User: The target is flavodoxin from the Terrabacteria group: MADVLLVYWSGTGNTEMMAEKIKEGLENAGVFVDYKKVDEMSPSEVSSYEKVVFGCPSMGVELLEEDEFEPFFEVAEKELSGKKVALFGSYGWGEGEWMDGWIDRVKETGAVLYETGLKVNSTPSSEEEVACVQFGEGFAKF
The starting design is a 69-residue minibinder: QAFDEAGRAEAEARYRRMREEFAEILKEKRRAKRNGEAAMSPDEERRLAEMKEELRRMERRMGFPYARN

Predicted complex (target, then binder):
């Protein structure tokens, strides 16, 4: 069993680029990571991890992705009480409002949220890639 | 296509107000489902769907990027 689950959805690859850098940060800190897309596991399997990183971009109307991620998360969120959770994703417009709602939703589960969610507008810059690595390193020690 | 600065700001403000209303309704729907309370009525579901479609139309008119990740 891995120390951390990192599970995500990505459309055009921006959130996946973040996921890869966060995974790098977790590994730099010496943790073993299960790295999965939402279609590679059952959402109930989240119950087996004490630390979970979720990635999902902002999709229209500032919602989580509706076809694959939202159904996954509706089941997974029931398993989060007491677990350590981190959130990340990319957005294309606005100021990352989807993350605010997602944070509230996670806090209502009884999860212990790491920081305030990591947001990147569009493709991560070099500086934002460093921030993703640091986010993973920090969550590994959280 | 191009908005003047004031027209764009007004359109964005209108979008944000409707999106905030939509988000509050959706939050309550999730809370009720989580607590085992009564589901929204068909009329309420239809109104929520109409708000979502209007928000999507606003996004298209304002040229929001389609490539989301």
């Amino acid at each position: 069993m891995a120390d951390v689950l990192l599970v995500y959805w990505s459309g055009t690859g921006n959130t996946e680029m973040m996921a890869e850098k966060i995974k790098e940060g977790l590994e730099n800190a010496g943790v073993f990571v299960d790295y999965k897309k939402v279609d590679e596991m059952s959402p109930s399997e989240v119950s087996s991890y004490e630390k979970v990183v979720f990635g999902c971009p902002s999709m229209g109307v500032e919602l989580l992705e509706e076809d694959e991620f939202e159904p996954f998360f509706e089941v997974a969120e029931k398993e989060l009480s007491g677990k350590k959770v981190a959130l990340f994703g990319s957005y294309g417009w606005g100021e990352g409002e989807w993350m605010d709602g997602w944070i509230d939703r996670v806090k209502e589960t009884g999860a212990v949220l790491y920081e305030t969610g990591l947001k990147v507008n569009s493709t991560p810059s070099s500086e934002e890639e460093v921030a993703c690595v640091q986010f993973g390193e920090g969550f590994a020690k959280f | 296509q191009a908005f003047d600065e004031a027209g764009r700001a007004e359109a964005e403000a209108r979008y944000r107000r409707m999106r905030e209303e939509f988000a509050e309704i959706l939050k309550e729907k999730r809370r009720a489902k989580r607590n085992g309370e009564a589901a929204m009525s068909p009329d309420e579901e239809r109104r929520l769907a109409e708000m979502k479609e209007e928000l999507r139309r606003m996004e298209r008119r304002m040229g929001f990027p389609y490539a989301r990740n």
How does it sit?

Advisor: All structures and outcomes here are computed, with no experimental measurement behind them. Two binder helices and a tail cover the target's loops. The binder's Phe22, Leu55 and Glu59 gather around target Val61, while its Tyr15 and Phe64 lie against target Trp93. Basic binder residues form salt bridges with target Glu66, Glu70, Glu74, Glu97 and Glu108.

User: Is predicted binding diminished by Y15W with P65D?

Advisor: No, it is predicted to be enhanced, and this becomes the incumbent. Binder Tyr15 meets only target Trp93, whereas the larger tryptophan also reaches Val61, Glu62 and Glu97. Binder Pro65 rests on target Gly92, while aspartate just grazes Trp93. The binder's Arg19 and Asn69 also gain hydrogen bonds to the target backbone. Broader packing may help, but this step cannot separate the two mutations.

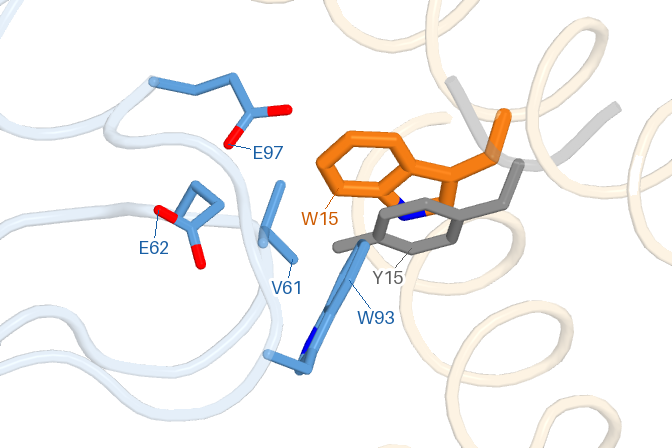
Y15W beside target Val61, Glu62, Trp93 and Glu97, with the old side chain gray, the new one orange and target residues blue. The close-ups each come from a single predicted structure, whose polar contacts are dashed; some don't hold up in repeat predictions, and the text doesn't count them.

User: Tell me whether K27R with F64M improves predicted affinity.

Advisor: No, predicted affinity drops sharply. Binder residue 27 still only brushes target Glu108, and methionine lies against target Trp93 as phenylalanine does, so the contacts don't explain the loss.

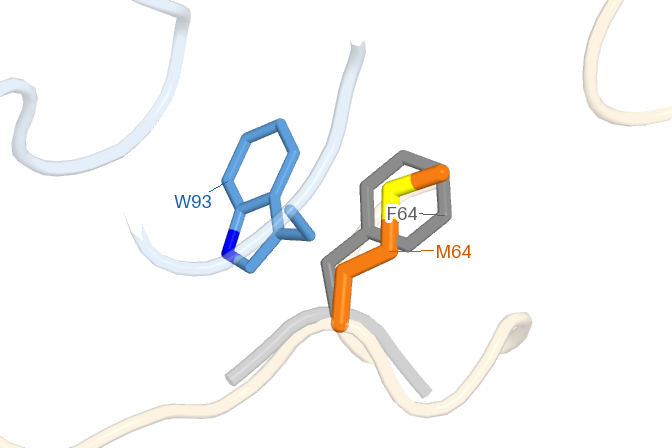
F64M beside target Trp93.

User: Say what K27R alone does to the modelled interaction.

Advisor: Nothing notable; the modelled interaction holds, and the incumbent stays. Where lysine skims target Glu108, arginine forms salt bridges with it and Asp104. These exposed pairs may gain little over contact with water. The result points to F64M as the likelier cause of the previous drop.

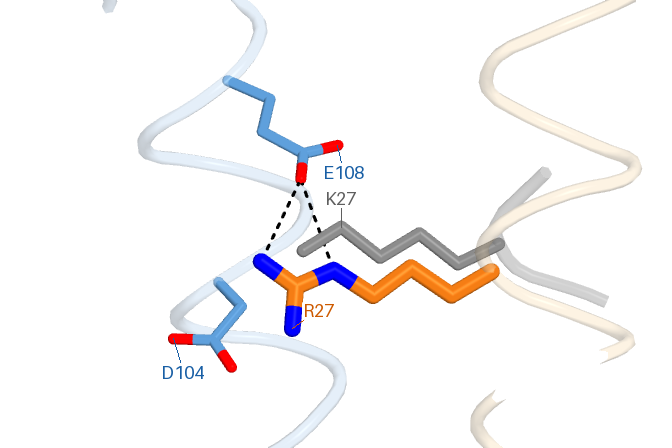
K27R with target Asp104 and Glu108.

User: Could F22L boost predicted binding?

Advisor: No, it likely reduces binding greatly. Binder Phe22 covers target Val61 and Leu63, and with leucine no reliable complex is predicted. This hydrophobic patch may need the reach of the ring.

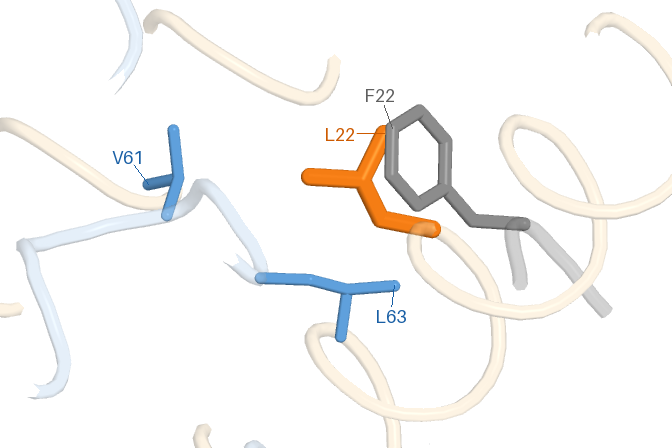
F22L near target Val61 and Leu63.

User: Would the E59L variant be expected to bind less well than the incumbent?

Advisor: Yes, it is predicted to bind less well. Binder Glu59 both touches target Val61 and hydrogen-bonds to its backbone. Leucine keeps the touch and reaches target Trp93, but cannot form that bond, and binder Phe22 and Tyr66 lose contacts too. The polar link probably helps position the binder.

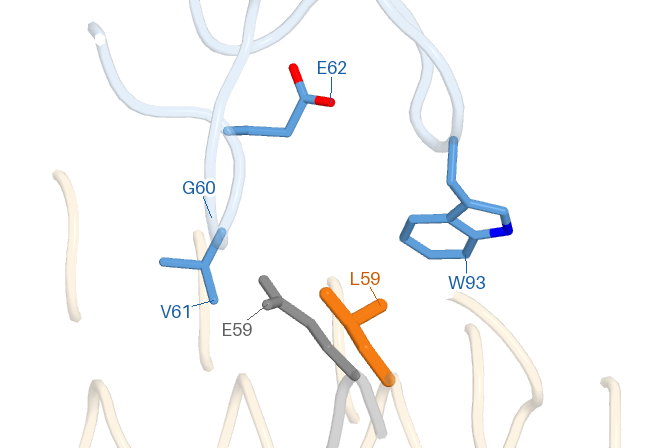
E59L among target Gly60, Val61, Glu62 and Trp93.

User: Is predicted binding enhanced by F64R?

Advisor: Yes, the prediction improves, making this the incumbent. Arginine replaces phenylalanine against target Trp93, and binder Arg56 and Glu59 gain contact with target Gly60. A cation against an aromatic ring, on an acidic target, plausibly offers something that neither phenylalanine nor methionine can.

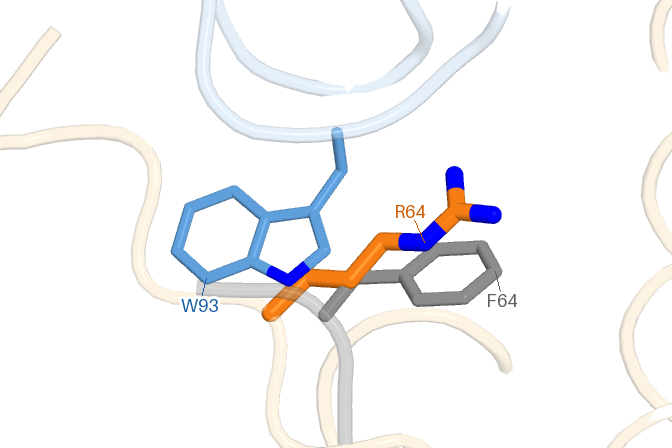
F64R beside target Trp93.

User: Do L55W and G63S together diminish predicted binding?

Advisor: Yes, it is heavily diminished in the prediction. Binder Leu55 sits on target Val61 and binder Gly63 grazes target Trp93, but the variant finds no dependable placement. Tryptophan may crowd the interface, or serine may strain the turn into the tail; neither is isolated.

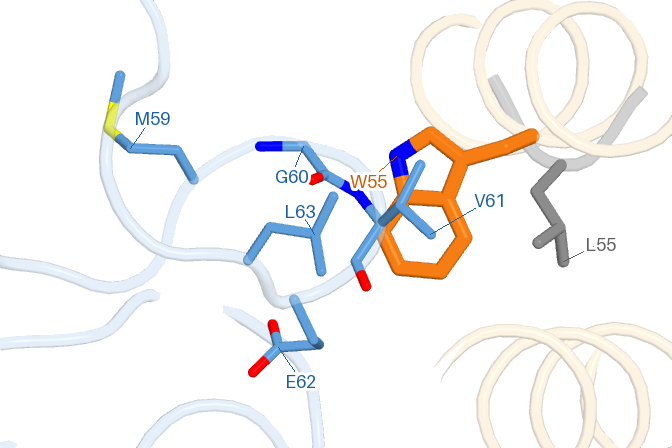
L55W near target Met59, Gly60, Val61, Glu62 and Leu63, with the variant laid onto the earlier design's pose.

User: Does R68T improve predicted affinity?

Advisor: No, predicted affinity is steady, so it is not kept. Binder residue 68 hydrogen-bonds to target Thr12 and Asn14 through its backbone, which threonine does just as arginine does.

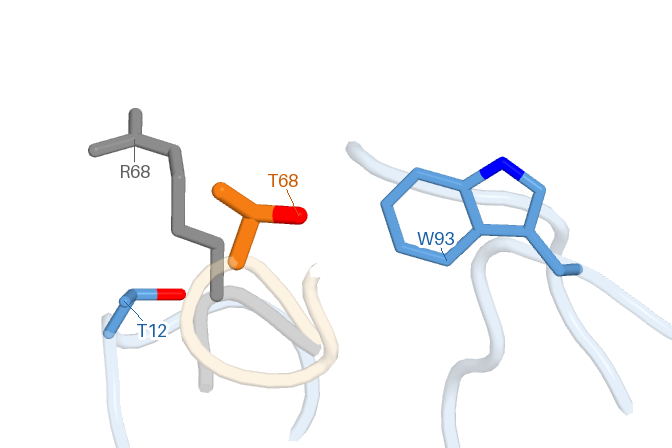
R68T with target Thr12 and Trp93.

User: What does R68N do to the modelled interaction?

Advisor: The modelled interaction holds, and the incumbent stays. Asparagine preserves the same backbone bonds to target Thr12 and Asn14, suggesting that arginine's charge is dispensable here.

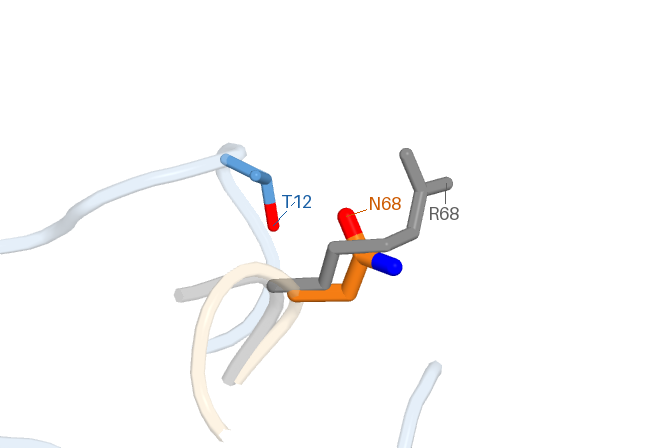
R68N near target Thr12.

User: Could F22L boost predicted binding now that the binder carries Arg64?

Advisor: No, it again likely reduces binding greatly. With the ring gone from target Val61 and Leu63, no convincing pose emerges. Binder Arg64 apparently cannot compensate.

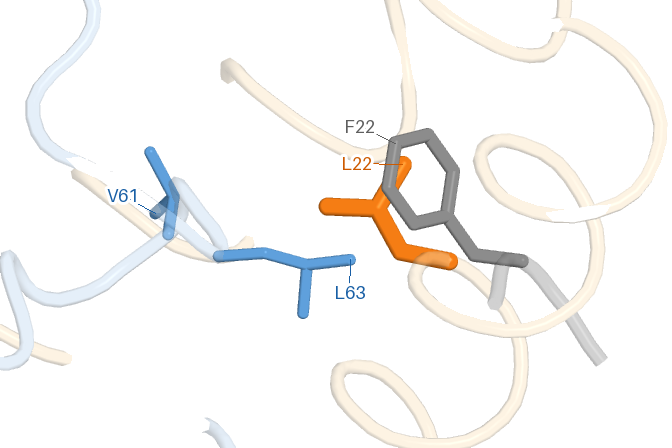
F22L beside target Val61 and Leu63.

User: Is the Y66T variant expected to bind less well than the incumbent?

Advisor: Yes, weaker binding is predicted. Binder Tyr66 lies over target Met59 and Gly60, while threonine makes no lasting contact. The binder's Arg56 and Glu59 also leave Gly60, though Arg56 gains a salt bridge with target Glu66. Threonine is probably too short to cover this loop.

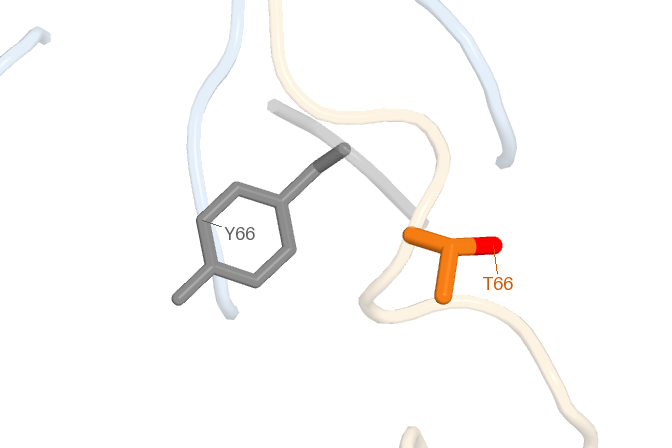
Y66T, with the old binder laid onto the new pose and no target residue close enough to draw.

User: Is predicted binding enhanced by K52L with N69S?

Advisor: No, it is predicted to be much diminished. Binder Lys52 trades its salt bridge with target Glu66 for leucine packing on Val61. Binder Asn69 hydrogen-bonds to target Ser58, Ser90 and Gly92 and rests on Tyr91, whereas serine contacts Thr12 and Pro57 instead. Losing that network could be costly, but either mutation may be responsible.

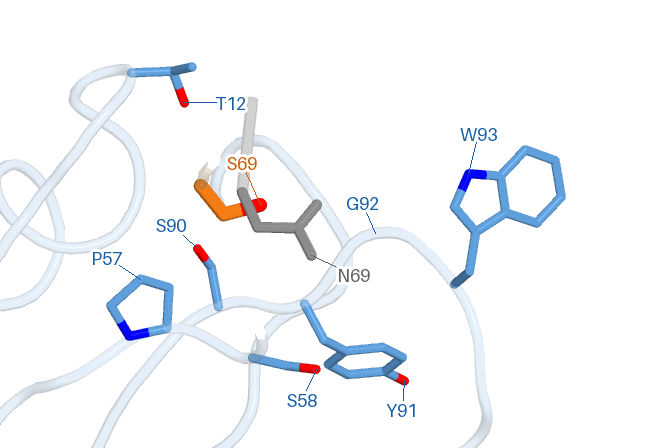
N69S among target Thr12, Pro57, Ser58, Ser90, Tyr91, Gly92 and Trp93.

User: Is predicted binding diminished in the Y66L variant?

Advisor: Yes, the prediction is plainly weaker. Like threonine, leucine fails to keep tyrosine's hold on target Met59 and Gly60. Hydrophobicity alone seems insufficient, and the flat ring may fit better over the glycine.

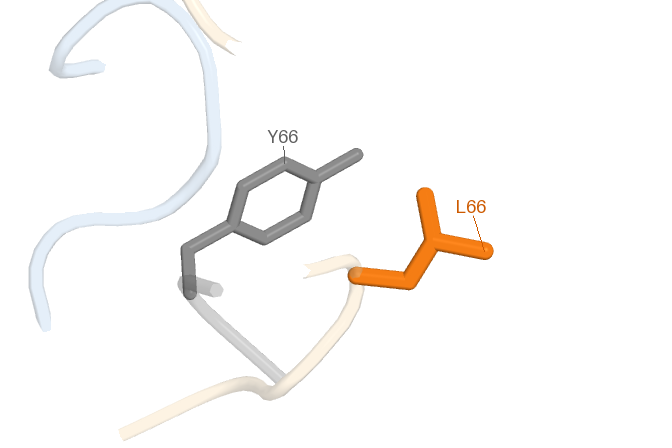
Y66L, with the old binder laid onto the new pose and no target residue near enough to show.

User: Tell me whether R64S improves predicted affinity.

Advisor: No, predicted affinity falls steeply. Serine loses arginine's contact with target Trp93, and binder Tyr66 comes away from target Met59 and Gly60. A long side chain on Trp93 may steady the neighbouring tail, although the methionine result suggests length alone is not enough.

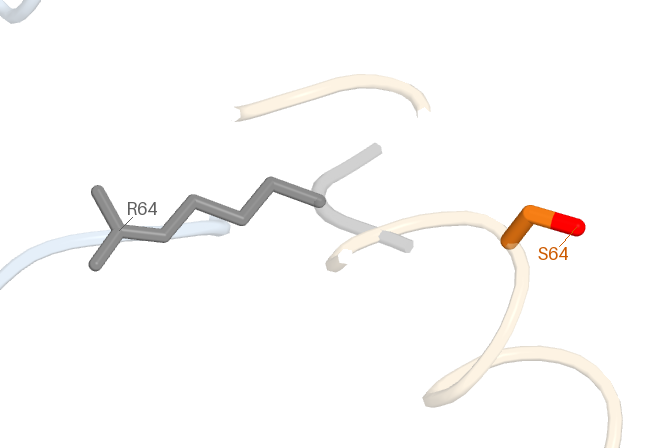
R64S, with the old binder laid onto the new pose and no target residue within drawing range.

User: Say what W15I does to the modelled interaction.

Advisor: It loosens the modelled interaction drastically. In the incumbent, binder Trp15 lies against target Val61 and Glu62, while isoleucine yields no trustworthy pose. A short, branched side chain probably cannot span the space that an aromatic ring fills.

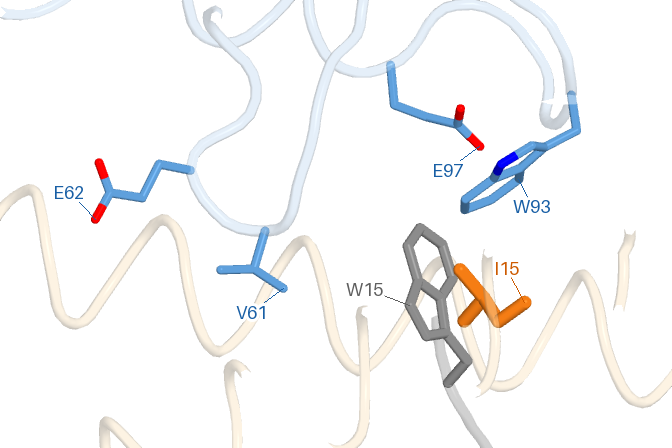
W15I near target Val61, Glu62, Trp93 and Glu97.

User: Could Y66L with R68L boost predicted binding?

Advisor: No, it likely reduces binding greatly. Binder Leu66 only skims target Met59 and Gly60, which tyrosine covers. Binder Leu68 keeps the backbone bond to target Thr12 and touches Met59, but loses the bond to Asn14. The drop exceeds that of Y66L alone, so R68L seems to add a cost, at least in this combination.

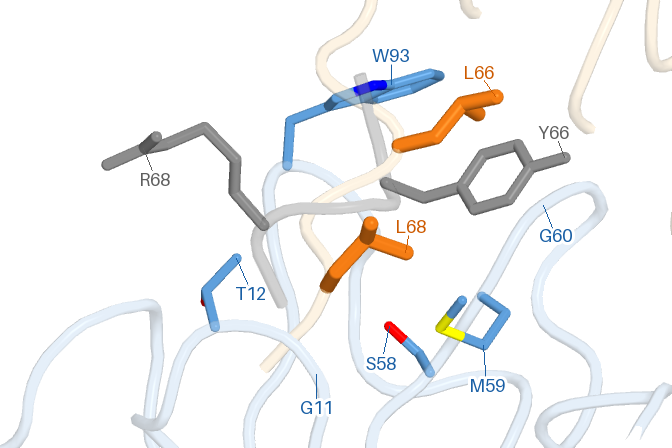
R68L and Y66L with target Gly11, Thr12, Ser58, Met59, Gly60 and Trp93.

User: Would the A23M variant be expected to bind less well than the incumbent?

Advisor: No, it is predicted to bind better and becomes the incumbent. Binder Ala23 has no stable target contact, whereas methionine reaches target Leu63, probably extending the hydrophobic patch beside binder Phe22. Binder Tyr66 also gains a hydrogen bond to target Glu62.

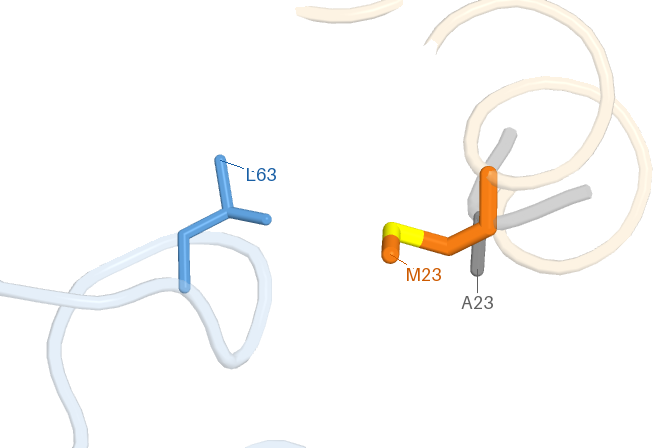
A23M beside target Leu63.

User: Which design is best overall, and what does this target want?

Advisor: The best carries Y15W, P65D, F64R and A23M, and is predicted to bind far better than the start, with a confidently modelled interface: QAFDEAGRAEAEARWRRMREEFMEILKEKRRAKRNGEAAMSPDEERRLAEMKEELRRMERRMGRDYARN

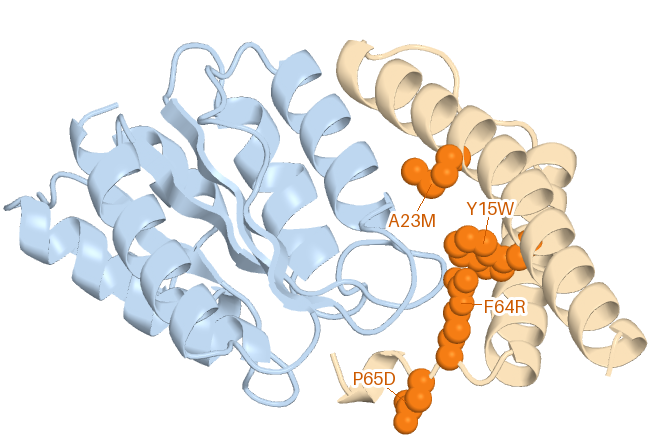
The final complex, with the target pale blue, the binder pale orange and side chains that differ from the start as orange spheres.

The predictions favor close coverage of the target loop from Met59 to Leu63: a large aromatic at binder position 15, phenylalanine at 22, methionine at 23 and tyrosine at 66. They favor glutamate at binder position 59, which bonds to that loop's backbone, and arginine at 64 against target Trp93. The best design also retains its own Arg19, Lys52, Leu55 and Asn69, though no step isolates their contributions.

Binder position 68 tolerates the polar replacements tried, and extra salt bridges from position 27 bring no predicted gain. The predictions argue against swapping the binder's aromatics at 15, 22 or 66 for smaller side chains, putting leucine at 59, or using serine or, probably, methionine at 64.